Shaping a minibinder for CynR

The site on CynR, an HTH-type transcriptional regulator, poses a mixed chemical problem. Its hydrophobic side chains lie among many acidic groups and a few arginines, so a binder has to cover greasy surface without leaving buried charges unpartnered. All structures here are computed, and each change in binding reflects a model's assessment of the interface, not a measurement.

Target sequence: MELRQLEYFIAVCEELHFTKAADKIGISQPNVSLQIKALEEEIGLPLFDRIGKRIALTEAGAILLKHARGMLLNMHNALQEIGELRHHQGGTLGVGVLPSELDFRLTPMFIDFRQQFPNVRLRIVSIVDVAELVLSTEIDIGIALRPLHDPRLVVRPLTKEVYGVVVSEEHELAERSSVSLIELNGVPAIMYPRGFWGRELVENSCLEQGFALNTVVETTSNPSLFQFVKANMGVSVQTRSLVQSIGDPKLRFIPIHDHPPVREMSIIYRADKYLAHAAQAFIRVAEQRLKDL

Starting binder: SPSDGLTEESLAYAVRETLRKFLMYYAEYLAYARAAAGPPEPEPGETVAEARRRLRYEARNAGYYAYQYYEGFLRALRRLRRYRAR

Folding the sequences together gives this model.
């Protein structure tokens, strides 16, 4: 059993298609098929079932896949540790972030990190599925909303974002220093659609207080949402950081003084992956920088 | 303030609506998790691996919303029980 055979095996598991796996690896499909057959013969059980024109993983294949991933991860970790001896704080650090989080709060932190560690190449990926990229090892560190519990991930609370009411400067609430959440009962609101993080979190908070927002406009467009608010067509419930990033003098951010909706941003990385010195340094900079905000 | 909406009716509404939202997202979670565990059907221009990744994301997202609404439901239920115990 050779590491190359395990790499070919994993590629076939991911694509469930010998030709696509071969293309991904950059070798011929007959060679991939031959190596898988040799592996199956050595193990004494089939690793794949052919079901018509499709392939599927057998029970023996599932067992091998679990352990093969661990073996390749250990080899990767060893090479990364050795590489740090040669490149002293150099190399590449992959960081995944949610699209909306990159611009205002995180970019200054990335700049600060890059200034402190100029020999580290930063690769910043803006993606909605940050946790999956961390699990697939396509990135080293994610900054995202706290995922559901997964023992393969280390989750470090980073910062909290507090929601408040955004209004036109002409809205009657514009003169308030704060509001209670229940004061939004019956007030026309402009929100992202259902299934969006900002919508569901706010809706849950309102439902807990015994009411539903009177959402009169739903839009997926950030610029459109704030244009409706500026036109005094309703209020919105958004994070302070988002409103600050827009910086429009015709908008007012009014804090919610009781039970404000809150979302937690977390740093996530694999529990079983070697965390390079650059990644550890990044975590320290991120925690220090975002505490100060 | 009495305008906080803390009547028996508003507390019952909170319990009912948070539970409804929990059940809706929990059902979505189960559907996406089941689809991700099986052979997914890719969308146009999508590989099987990309389709499975999308389905796993949707499952995690729905599970997160289900968890949030479940916690809201529990808080609302405790408030209603305390109100009724007076």
């Amino acid at each position: 059993m050779e590491l190359r055979q395990l790499e070919y095996f994993i590629a076939v598991c991911e694509e469930l298609h010998f030709t696509k796996a071969a293309d991904k690896i950059g070798i011929s499909q007959p060679n991939v098929s031959l190596q898988i057959k040799a592996l199956e013969e050595e193990i004494g059980l089939p690793l794949f079932d052919r079901i018509g024109k499709r392939i599927a993983l057998t029970e023996a294949g599932a067992i091998l896949l679990k352990h093969a991933r661990g073996m390749l991860l250990n080899m990767h970790n060893a090479l990364q540790e050795i590489g740090e001896l040669r490149h002293h704080q150099g190399g590449t650090l992959g960081v995944g972030v949610l699209p909306s989080e990159l611009d205002f709060r995180l970019t200054p932190m990335f700049i600060d990190f890059r200034q402190q560690f100029p020999n580290v190449r930063l690769r910043i990926v803006s993606i909605v599925d940050v946790a999956e990229l961390v699990l697939s090892t396509e990135i080293d560190i994610g900054i995202a909303l706290r995922p559901l519990h997964d023992p393969r991930l280390v989750v470090r609370p980073l910062t909290k974002e507090v929601y408040g009411v955004v209004v036109s400067e002409e809205h009657e609430l514009a003169e308030r220093s704060s509001v209670s959440l229940i004061e939004l009962n019956g007030v026309p609101a402009i929100m992202y659609p259902r299934g969006f993080w900002g919508r569901e979190l706010v809706e849950n908070s309102c439902l807990e207080q015994g009411f539903a927002l009177n959402t009169v406009v739903e839009t997926t467009s950030n610029p459109s949402l704030f244009q409706f608010v500026k036109a005094n067509m309703g209020v919105s419930v958004q994070t302070r950081s988002l409103v600050q990033s827009i910086g429009d003098p015709k908008l007012r951010f009014i804090p919610i003084h009781d039970h404000p909706p809150v979302r937690e941003m977390s740093i996530i990385y694999r529990a079983d992956k070697y965390l390079a010195h650059a990644a550890q340094a990044f975590i320290r900079v991120a925690e220090q920088r975002l505490k100060d905000l | 303030s009495p305008s906080d909406g803390l009547t028996e009716e508003s507390l019952a509404y909170a319990v009912r609506e948070t539970l409804r939202k929990f059940l809706m997202y929990y059902a979505e979670y189960l559907a996406y998790a089941r689809a991700a565990a099986g052979p997914p059907e890719p969308e146009p221009g999508e590989t099987v691996a990309e389709a499975r990744r999308r389905l796993r994301y949707e499952a995690r997202n729905a599970g997160y919303y289900a968890y949030q609404y479940y916690e809201g439901f529990l808080r609302a239920l405790r408030r209603l029980r305390r109100y009724r115990a007076r």

Each variant is made from the best design so far, called the reference, and compared with it. Substitutions are always in the binder, and residues numbered above 86 always belong to the target.

With glutamate 17 changed to leucine, is the binder weaker than the reference? Result: Yes, it is predicted to bind worse. Either side chain rests against target Leu207 from the first helix, so the greasier one finds no new partner. Binder Tyr13 also loses Phe211, although Val48 gains contact with target Leu16.

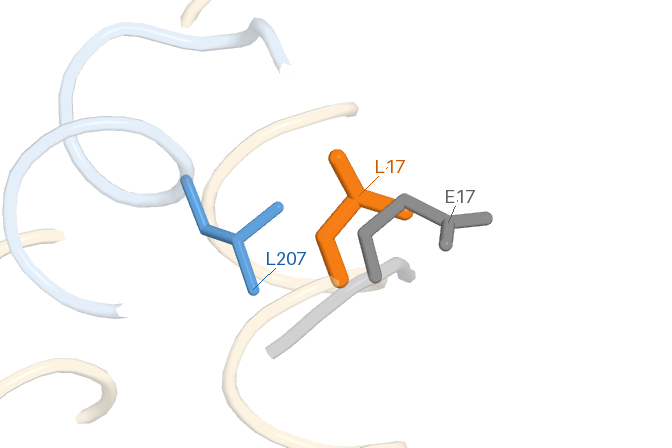
Glutamate 17 to leucine beside Leu207, with the old side chain gray, the new one orange and the target's residues blue. Here and below, any dashes link polar atoms that lie close in one sampled model; the description keeps to bonds found in a majority of the models.

If glutamate 17 went to tyrosine and asparagine 61 to threonine, would binding suffer? Result: Yes, predicted binding falls sharply. In the reference, Glu17 meets Leu207, while Asn61 on the second helix grazes Gly195 and Trp197. The variant cannot be placed reliably, so contacts cannot show which substitution is responsible.

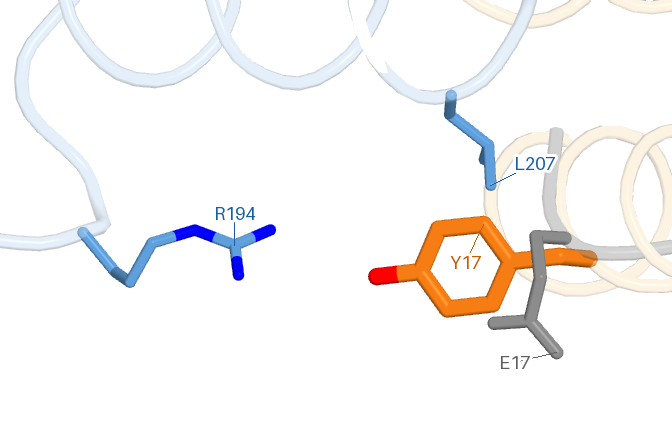
Glutamate 17 to tyrosine, with target Arg194 and Leu207.

Are tyrosine 13 to phenylalanine and alanine 76 to serine worth making? Result: Probably, yes. A gain is predicted, and both enter the reference. Phe13, on the first helix, keeps the contacts with Leu207, Gly210 and Phe211, suggesting that this patch needs no hydroxyl. Ser76, on the second, brushes Glu208, which loses its salt bridge to binder Arg79. Neither substitution can be credited alone.

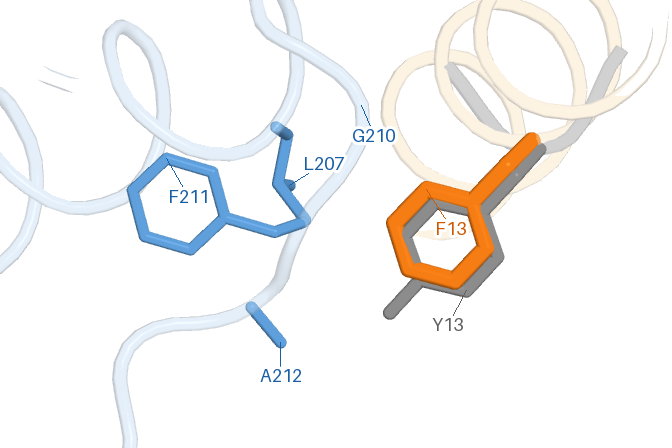
Tyrosine 13 to phenylalanine, with target Leu207, Gly210 and Phe211.

Do leucine 6 to lysine and tyrosine 69 to serine leave a poorer binder? Result: Yes, modelled binding is weaker. Position 6, in a loop, only skims the target either way. On the second helix, Tyr69 hydrogen-bonds to the side chain and backbone of Glu200 and lies against Asn204. Serine keeps just a faint touch on Asn204, a plausible source of the loss.

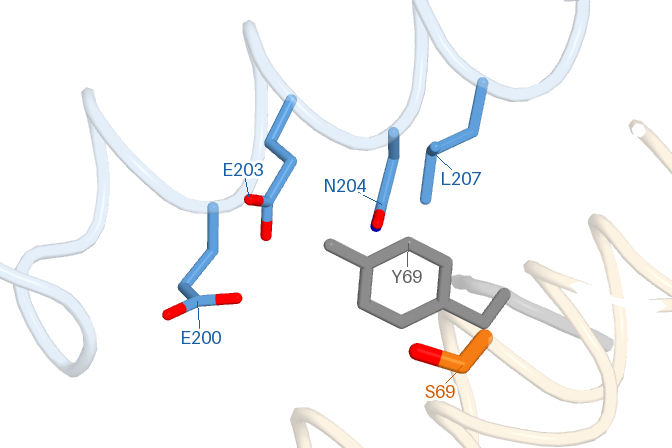
Tyrosine 69 to serine, with target Glu200 and Asn204.

Would changing arginine 75 to leucine hurt binding? Result: Yes, a large loss is expected. Arg75, on the second helix, forms a salt bridge with target Glu208 that leucine cannot make. No dependable arrangement of the complex emerges, suggesting that this charge pair anchors the binder.

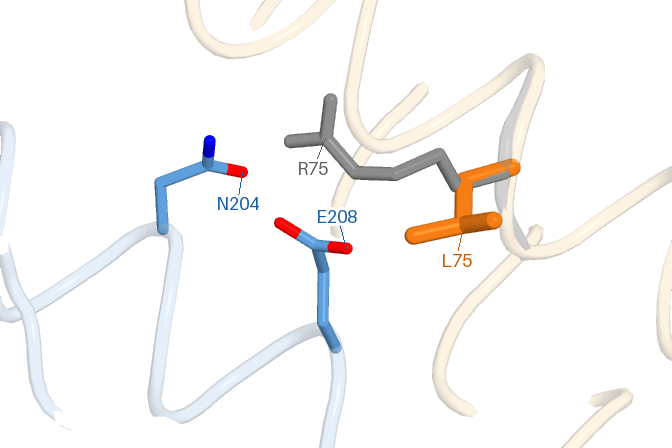
Arginine 75 to leucine, laid onto the reference pose, with target Asn204 and Glu208.

Is it worth changing tyrosine 64 and glycine 72 both to glutamate? Result: Probably not; binding is predicted to fall steeply. In the reference's second helix, Tyr64 covers Leu148 and Trp197, and Gly72 sits close to Asn204 and Glu208. Glu72 might crowd or repel Glu208, but the variant's placement is too uncertain to tell.

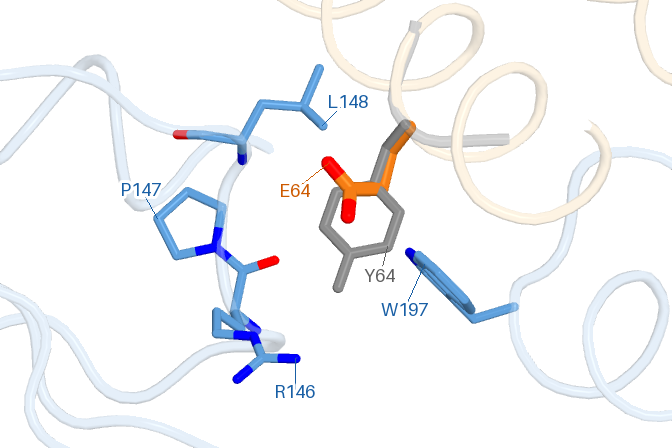
Tyrosine 64 to glutamate, laid onto the reference pose, with target Arg146, Leu148 and Trp197.

After arginine 53 to proline and arginine 75 to isoleucine, is the binder worse? Result: Yes, far worse by prediction. Their respective salt bridges to Glu138 and Glu208 become impossible, and no trustworthy complex results. Proline may also disturb the second helix, though losing Arg75 could be enough.

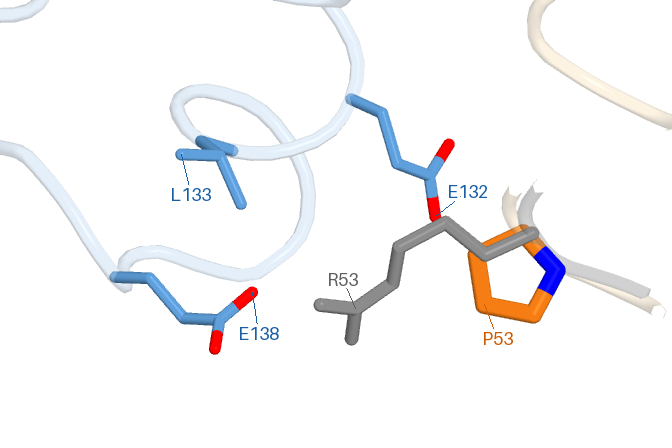
Arginine 53 to proline, laid onto the reference pose, with target Glu132 and Glu138.

If serine 10 went to threonine and tyrosine 69 to lysine, would binding suffer? Result: Yes, computed binding drops heavily. Position 10, on the first helix, still only grazes Gly210. Lys69 forms salt bridges with Glu200 and Glu203 and a hydrogen bond to Asn204, but gives up tyrosine's packing and backbone bond with Glu200. Opposite charge seems a poor replacement for that fit.

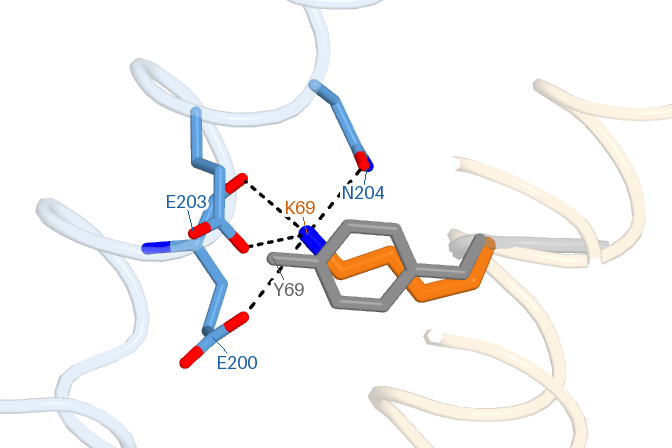
Tyrosine 69 to lysine, with the old binder laid onto the new pose beside target Glu200, Glu203 and Asn204.

What about glutamine 68 to methionine? Result: It is probably worthwhile. Binding is predicted to improve, and this becomes the reference. Position 68, on the second helix, trades a backbone hydrogen bond with Asn204 for packing against Glu200, Leu201 and Asn204. The flexible, nonpolar side chain likely fills this surface better. Binder Lys21 also gains a salt bridge to Glu203.

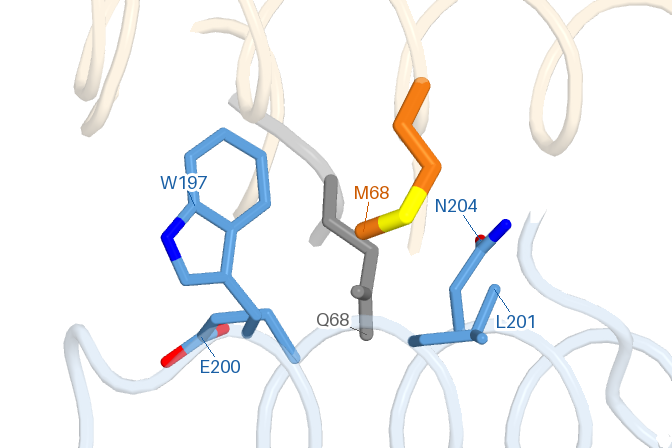
Glutamine 68 to methionine, with target Glu200, Leu201 and Asn204.

Does arginine 52 to tyrosine weaken the binder? Result: No, predicted binding is about the same, and the reference stays. From the second helix, tyrosine settles against target Leu16, which arginine hardly reaches, but that added contact apparently counts for little.

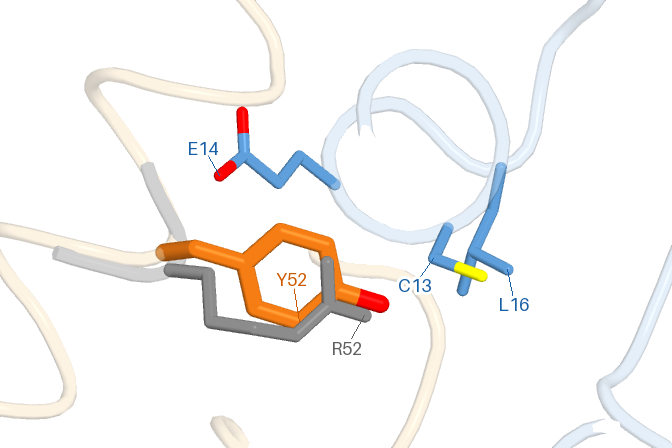
Arginine 52 to tyrosine, with target Glu14 and Leu16.

Would serine 10 to glutamine with tyrosine 64 to aspartate harm binding? Result: No, it is expected to improve, and both are carried forward. Gln10 lightly touches Ile182 as well as Gly210. Asp64 exchanges tyrosine's contact with Trp197 for a salt bridge to Arg146. Binder Asn61 now hydrogen-bonds to Arg146 too, and Met68 takes over at Trp197. This network may outweigh the salt bridges lost to Glu132 and Glu203, though neither substitution is tested alone.

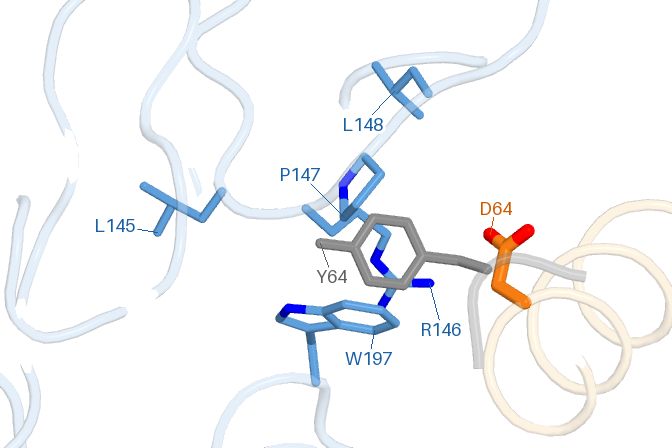
Tyrosine 64 to aspartate, with target Arg146, Leu148 and Trp197.

Is arginine 75 to aspartate worth a try? Result: Probably not; a large fall in binding is predicted. The salt bridge to Glu208 disappears, Asp75 finds no steady partner, and the binder shifts on the target. Repulsion may contribute, but the leucine variant suggests that losing arginine is costly in itself.

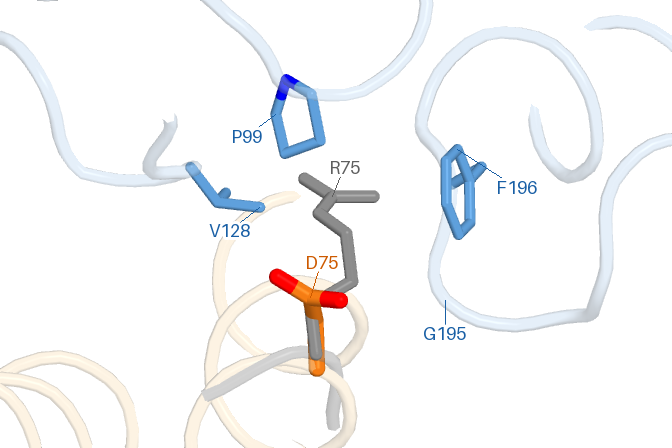
Arginine 75 to aspartate, with the old binder laid onto the new pose beside target Pro99, Val128, Gly195 and Phe196.

With tyrosine 65 changed to isoleucine, is the binder worse than the reference? Result: No, it is predicted to bind better, and becomes the reference. Ile65, on the second helix, still meets Gly195, Trp197 and Glu200. It cannot hydrogen-bond to the Gly195 backbone as tyrosine does, but binder Tyr25 takes up that role, while Met24 reaches Arg194. The smaller side chain may let its neighbours settle closer.

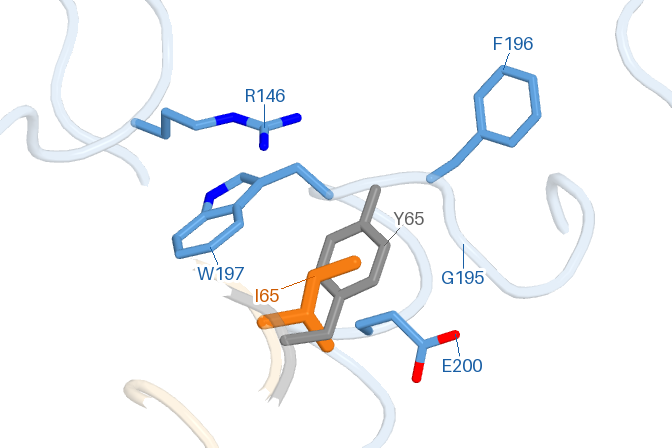
Tyrosine 65 to isoleucine, with target Gly195, Trp197 and Glu200.

If lysine 21 went to isoleucine and glycine 72 to glutamine, would binding suffer? Result: Yes, modelled binding is much weaker. On the first helix, Ile21 only brushes Leu207, which lysine lies against. Gln72 presses on Asn204 and Glu208, which glycine scarcely touches. Binder Ala14, Met24 and Asn61 lose contacts, while Phe13 and Tyr69 gain some. Bulk at 72 may unsettle the fit, but the two effects cannot be separated.

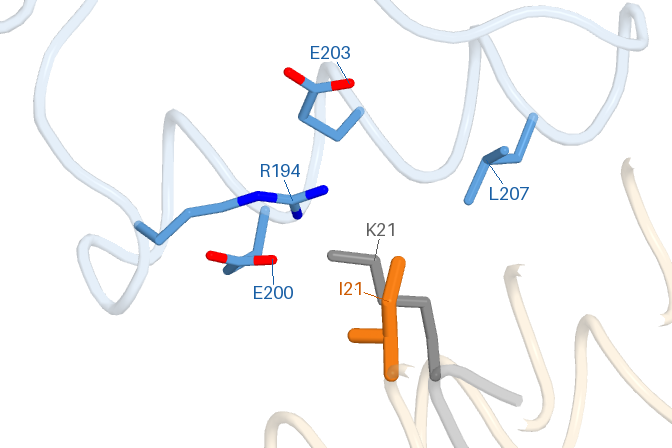
Lysine 21 to isoleucine, with target Arg194, Glu203 and Leu207.

The best design combines Gln10, Phe13, Asp64, Ile65, Met68 and Ser76. It is predicted to bind far better than the start, with a confidently modelled interface.

Final binder: SPSDGLTEEQLAFAVRETLRKFLMYYAEYLAYARAAAGPPEPEPGETVAEARRRLRYEARNAGDIAYMYYEGFLRSLRRLRRYRAR

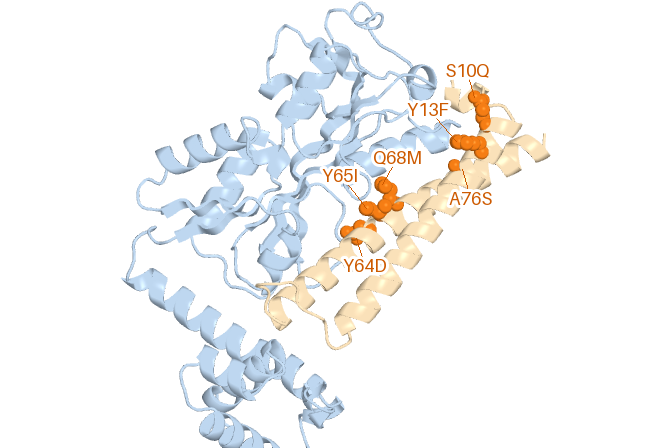
The final complex, with the target pale blue, the binder pale orange and side chains that differ from the start as orange spheres.

The predictions favor a binder with two polar anchors: arginine at 75, paired with target Glu208, and tyrosine at 69, packed against and hydrogen-bonded to target Glu200. They also favor nonpolar side chains nearby, with isoleucine at 65 and methionine at 68 covering the surface around Trp197. Phenylalanine at 13, against Leu207 and Phe211, and aspartate at 64, facing Arg146, look suitable too, though each improves the design only as part of a tested pair.

The predictions argue against replacing either anchor, even with a lysine at 69 that adds salt bridges, and against leucine in place of Glu17. Keeping glycine at 72 also seems prudent, since both variants that enlarge it fare badly, although each carries a second substitution.